# Antibody replacements against a helix-turn-helix type 11 domain-containing protein

Target sequence: MTKKGLDKVILKYVGDQAPRPVSTREISEKLKIAWHTADRYCLKLQLQKKFSCFTIGKSTAWFIVK

Starting Fv, with heavy (HC) and light (LC) chains each numbered sequentially: VH: QVQLVQSGAEVKKPGSSVKVSCKASGGTFSPFVLSWVRQAPGQGLEWMGWIFSKGSNTNYAQKFQGRVIITADESSNTAYMELNSLKSEDTAVYYCAKHPLDENSLFSEDGFIEKKIWGQGTMVTVSS VL: DIVLTQTPLSLPVSLGDQASISCRSSQSLVDSDGADNLHWYLQKPGQSPKLLIYKVSNRASGVPDRFSGSGSGTDFTLKISRVEAEDLGVYFCSQKDSDGNVTFGAGTKLELK

All structures and binding effects described here are computed, not measured.

## Step 1: HC F52D/N57H/L106Y, LC S32I

What happens when these replacements put an acid in CDR-H2 and a ring in CDR-H3?

Result: They are predicted to impair binding severely. Originally, HC F52 rests against target P21, F54 and F63, and HC L106 against target P21, I56 and A61. The new pose is uncertain, but charge probably suits this nonpolar surface poorly.

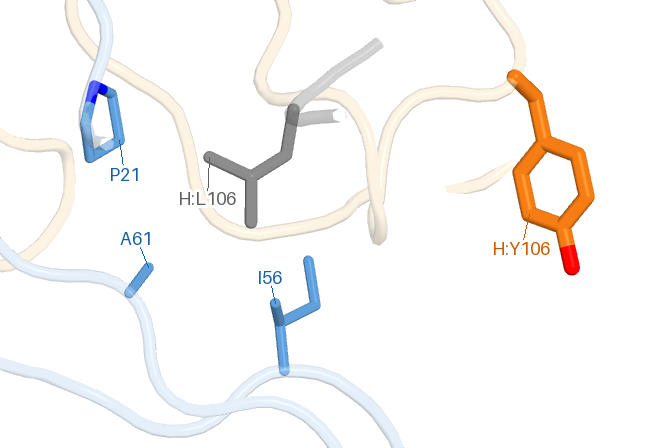
HC L106Y overlaid on the earlier pose, with the old side chain gray, the new one orange, and target P21, I56 and A61 blue. These views use one predicted model apiece and draw its polar contacts as dashes; a bond that most other predictions lack is treated as absent in the text.

## Step 2: HC W50Y/F52W/D102T/F107N

How does resizing CDR-H2 rings combine with two neutral polar replacements in CDR-H3?

Result: The combination is predicted to destabilize the complex. No reliable pose emerges. The packing of HC W50 on target P19, HC F52 on its nonpolar patch, or HC F107 on target S23 and S59 may suffer.

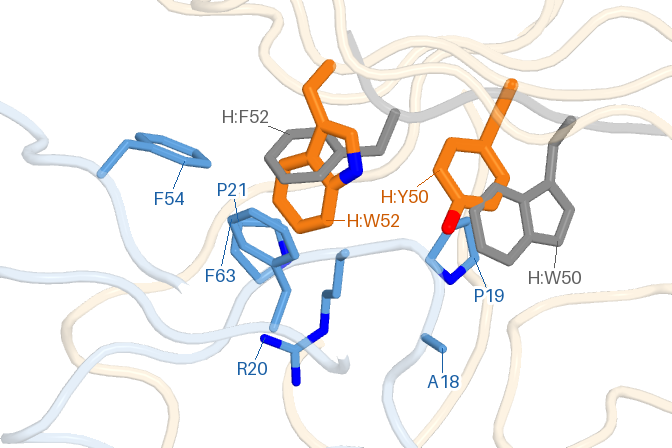
HC W50Y/F52W beside target P19, P21, F54 and F63.

## Step 3: HC K54G/S105A/F112H, LC D33N

What follows from removing two charges while altering CDR-H3?

Result: Binding is predicted to be impaired. HC G54 gives up lysine's packing on target F54 and F63, HC H112 keeps target R20 but loses P19, and LC N33 lacks the salt bridge to target K30. Any of these losses could contribute.

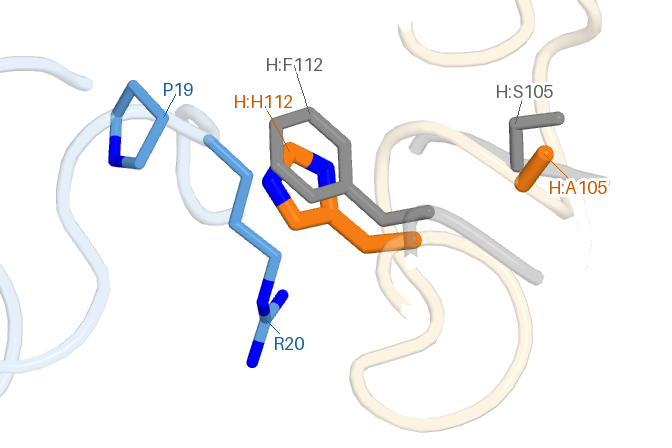
HC S105A/F112H near target P19 and R20.

## Step 4: HC W50Y/F107L/F112P, LC K96R

What if three aromatics change and a CDR-L3 lysine becomes arginine?

Result: This set is predicted to destabilize the complex. LC K96 normally hydrogen-bonds to the backbone of target D16 and A18. Arginine may fit differently, and proline may distort CDR-H3, but the new contacts are unresolved.

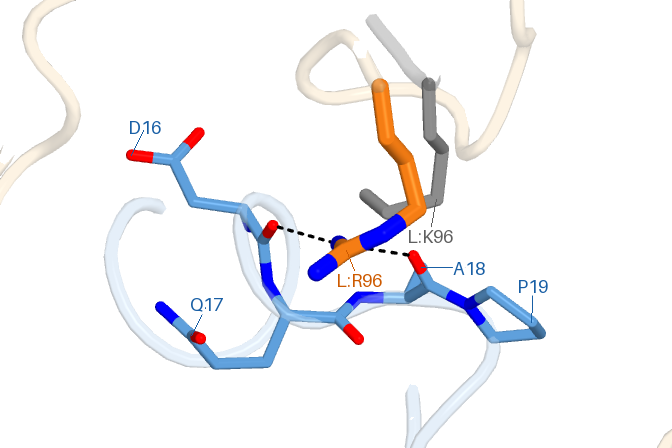
LC K96R beside target D16, Q17, A18 and P19.

## Step 5: HC T58R/S105K, LC S32E/S98Q

How do longer polar side chains fare across four loops?

Result: They are predicted to impair binding. LC S32 originally hydrogen-bonds to target D16, and HC S105 grazes target R20. Both replacements could bring like charges together, though no dependable pose confirms this.

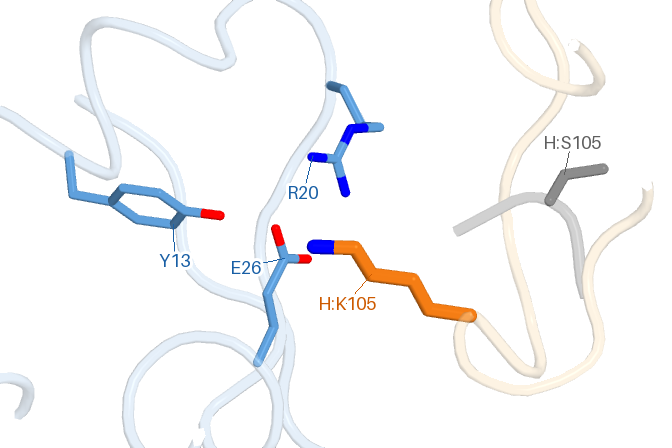
HC S105K overlaid on the earlier pose near target Y13, R20 and E26.

## Step 6: HC F52I

What does exchanging a CDR-H2 ring for a branched side chain do?

Result: This replacement alone is predicted to improve binding, giving a new running best. HC I52 keeps target F63 and trades P21 and F54 for P19. HC N57 and LC D99 gain hydrogen bonds to target K66, suggesting that a smaller hydrophobe lets nearby loops settle.

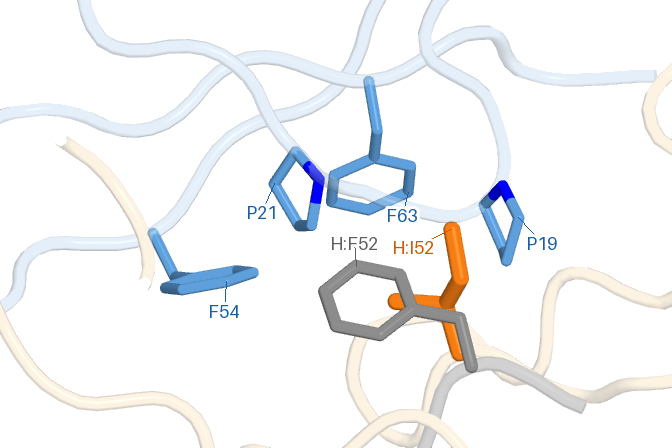
HC F52I among target P19, P21, F54 and F63.

## Step 7: HC F112Q, LC K96I

What if CDR-H3 gains an amide while CDR-L3 loses an amine?

Result: A large destabilization is predicted, and the pose is uncertain. Isoleucine's side chain cannot supply lysine's hydrogen bonds to target D16 and A18, while glutamine may cover target P19 and R20 less well than phenylalanine.

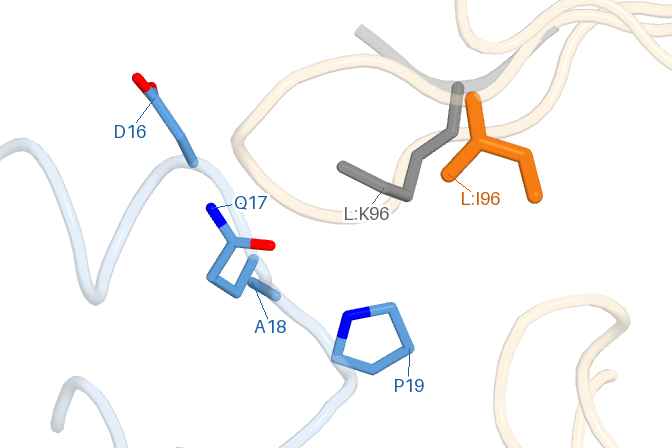
LC K96I overlaid on the earlier pose near target D16 and A18.

## Step 8: HC V33Y/F107Y, LC D33L/D99S

What comes of adding two tyrosines and removing two acids?

Result: Predicted binding is greatly impaired. The pose shifts: HC Y107 meets target R25 instead of S23 and S59, CDR-H2 loses several packing contacts, and LC S99 lacks the hydrogen bond to target K66. Extra bulk at HC 33, against target P19, may drive the shift.

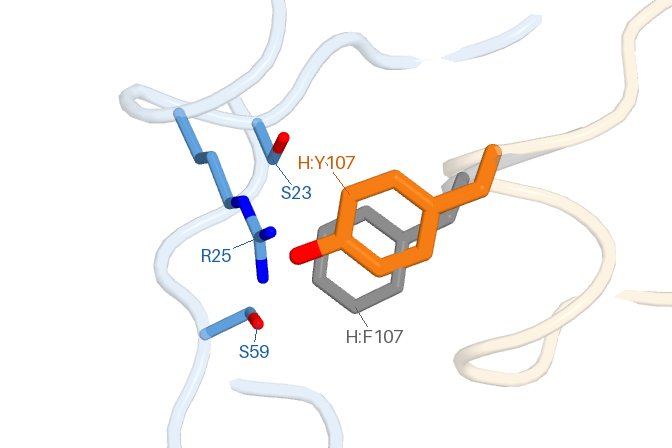
HC F107Y with target S23, R25 and S59.

## Step 9: HC F107Y, LC D33E/S98K/G100R

How does the same CDR-H3 tyrosine fare with charged LC replacements?

Result: Predicted binding is essentially unchanged, so the running best stays. LC E33 preserves the salt bridge to target K30, and LC R100 hydrogen-bonds to the backbone of target G15. Lost packing at HC 107 and lost hydrogen bonds to target D16 and K66 may offset that gain.

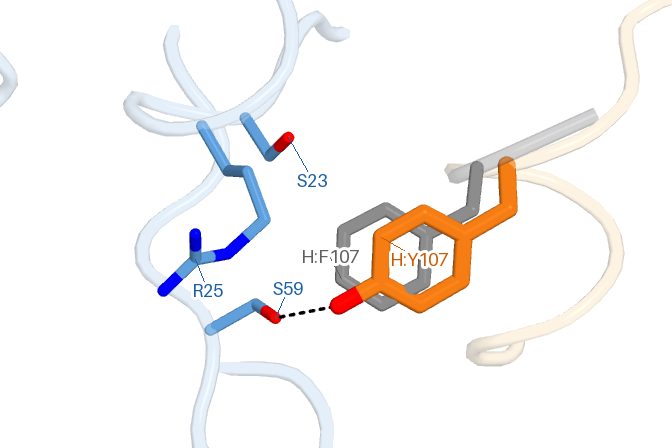
HC F107Y near target S23, R25 and S59.

## Step 10: LC K96W/S98E

What do a large ring and an acid do in CDR-L3?

Result: They are predicted to destabilize the complex strongly. LC W96 lies against target P19 but loses lysine's hydrogen bonds. LC E98 pairs with target K12 yet sits near target D16, which probably repels it.

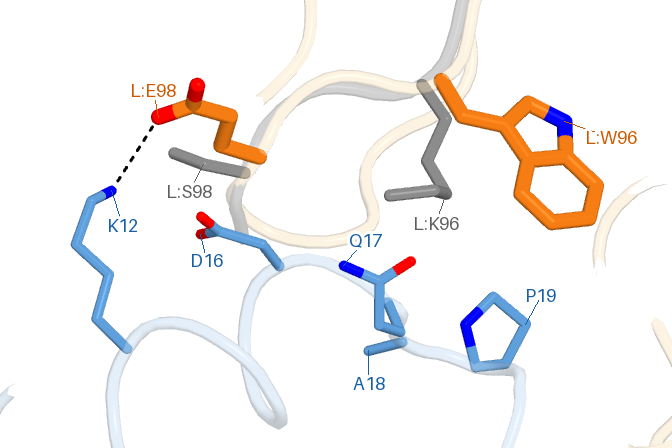
LC K96W/S98E near target K12, D16, A18 and P19.

## Step 11: HC F112N, LC D99E

What if a CDR-H3 ring becomes a small amide and a CDR-L3 acid lengthens?

Result: The pair is predicted to impair binding. HC N112 retains target R20 but not P19, and both LC 99 and HC N57 lose hydrogen bonds to target K66. Either replacement could be responsible.

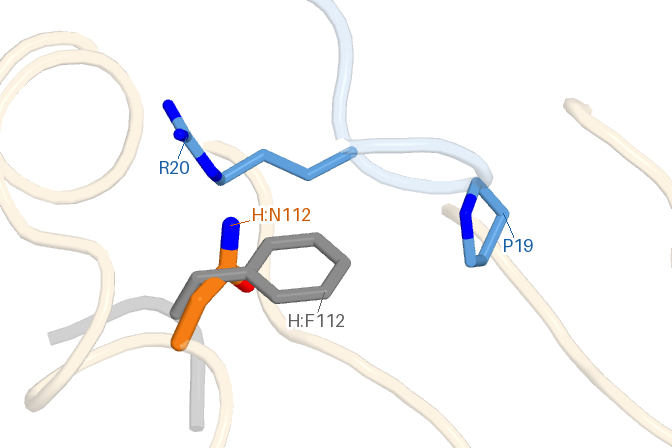
HC F112N beside target P19 and R20.

## Step 12: HC L101F/D102N

How does CDR-H3 respond to an added ring and a neutralized acid?

Result: Predicted stability stays about level, and neither replacement is kept. HC F101 adds target I56 to its contacts with P21 and F54, but HC L106 trades target P21 for S23. Packing seems merely redistributed.

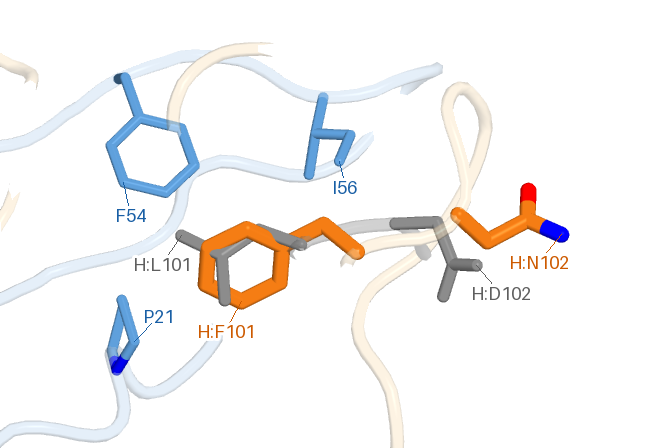
HC L101F/D102N with target P21, F54 and I56.

## Step 13: HC W50F/D102A/S105Q, LC G100M

What happens when a smaller CDR-H2 ring accompanies changes in both CDR3 loops?

Result: The set is predicted to impair binding sharply. HC F50 keeps target P19 but loses A18, which LC M100 now contacts. HC I52 also loses target P19, and HC N57 its bond to target K66. Tryptophan's breadth may help seat this loop.

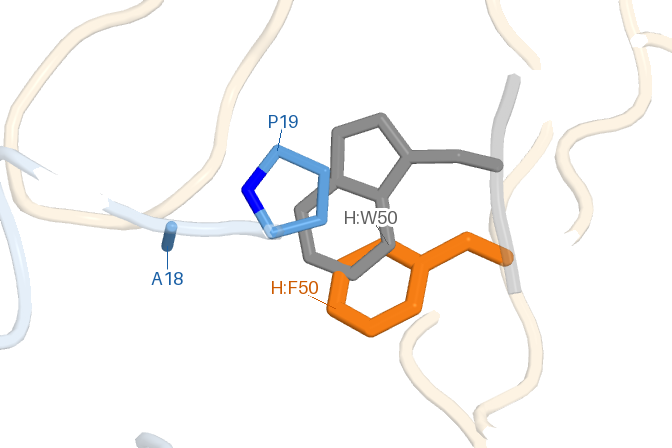
HC W50F beside target A18 and P19.

## Step 14: LC D33L/S98K

What follows from placing leucine in CDR-L1 and lysine in CDR-L3?

Result: The pair is predicted to stabilize the complex and joins the running best. LC L33 exchanges the salt bridge to target K30 for packing on target Y13, while LC 98 still only brushes target G15 and D16. Covering an aromatic surface may outweigh the ion pair, though neither replacement is tested alone.

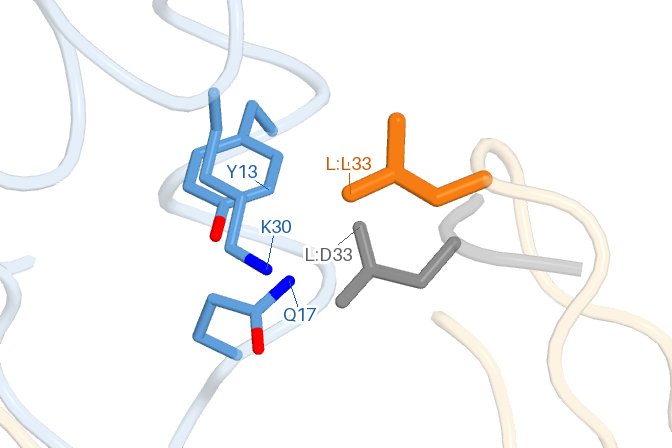
LC D33L near target Y13, Q17 and K30.

## Step 15: HC I52L/L106I/F107R/E109Y

What if two hydrophobes change their branching and CDR-H3 becomes more positive?

Result: Binding is predicted to improve, and all four replacements carry forward. HC L52 trades target P19 for P21. HC I106 keeps leucine's packing and adds hydrogen bonds from its backbone to target S23. HC R107 forms a salt bridge with target E29 despite lying against positive R25, while HC Y109 largely withdraws from target R20. The new polar contacts plausibly outweigh these costs.

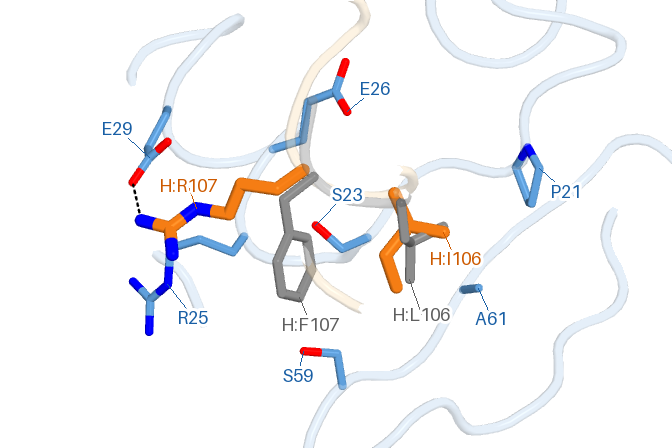
HC L106I/F107R among target P21, S23, R25, E29 and A61.

## Step 16: HC S30G/L34V/S108N/G111A

How do modest size changes in CDR-H1 and CDR-H3 play out?

Result: Together they are predicted to stabilize the complex, becoming the running best. HC 108, previously in marginal contact, now hydrogen-bonds through its backbone to target E26. HC P31 gains target I56, and HC E103 bonds to the backbone of target K58. The other three replacements make no lasting contact, so any contribution is probably indirect.

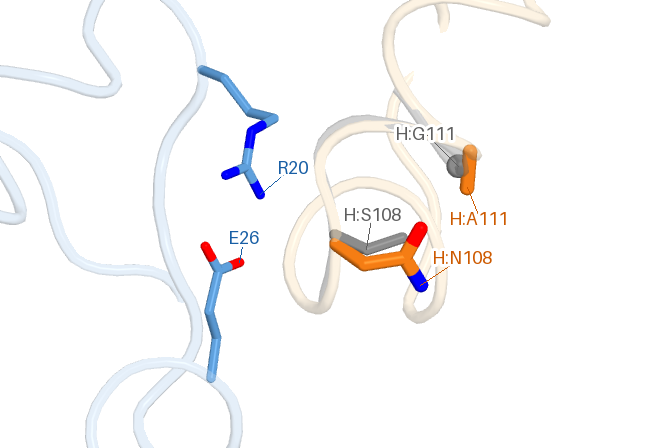
HC S108N/G111A with target R20 and E26.

## Step 17: HC P31A/F112L, LC L33F/G100A

What happens when two HC side chains shrink and two LC residues grow?

Result: Strong destabilization of the complex is predicted. HC A31 loses target I56, as does HC E103, while HC W50 and L52 lose target A18 and P21, respectively. LC F33 keeps target Y13 and trades K30 for L31, apparently without compensating.

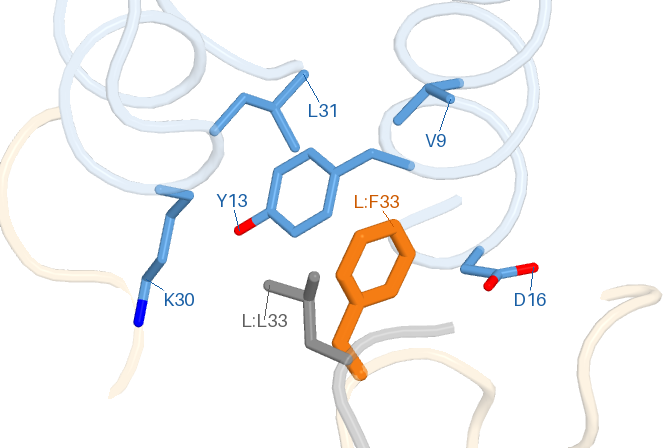
LC L33F near target Y13, K30 and L31.

## The overall best

The design from step 16 is predicted to bind far better than the start. It carries HC S30G/L34V/F52L/L106I/F107R/S108N/E109Y/G111A and LC D33L/S98K.

Final sequence: VH: QVQLVQSGAEVKKPGSSVKVSCKASGGTFGPFVVSWVRQAPGQGLEWMGWILSKGSNTNYAQKFQGRVIITADESSNTAYMELNSLKSEDTAVYYCAKHPLDENSIRNYDAFIEKKIWGQGTMVTVSS VL: DIVLTQTPLSLPVSLGDQASISCRSSQSLVDSLGADNLHWYLQKPGQSPKLLIYKVSNRASGVPDRFSGSGSGTDFTLKISRVEAEDLGVYFCSQKDKDGNVTFGAGTKLELK

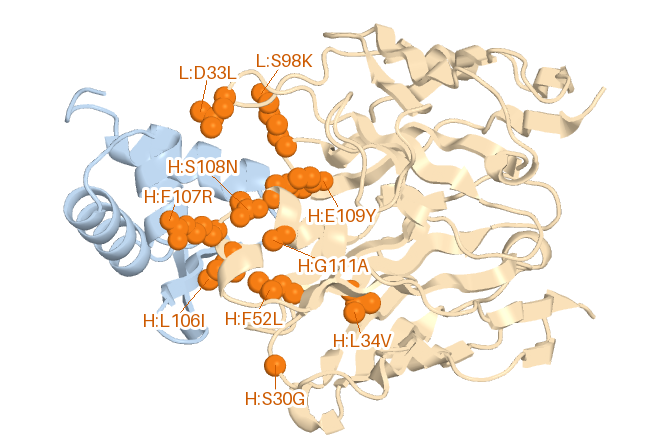
The final complex, with the target pale blue, the binder pale orange and changed side chains as orange spheres.

## What this target wants

The predictions favor nonpolar cover over target P19, P21, F54, I56 and F63, supplied by HC P31, V33, W50 and L101, with leucine or isoleucine at HC 52 and 106. They also favor HC F112 against target R20 and leucine at LC 33 against target Y13.

Around this packing, they favor polar partners: LC K96 for the backbone of target D16 and A18, LC S32 for target D16, HC R107 for target E29, and the CDR-H3 backbone for target R20, S23 and E26.

They disfavor replacing HC W50, HC F112 or LC K96, and placing acids at HC 52 or near target D16. Only HC F52I is tested alone, so the other preferences are inferred from combinations.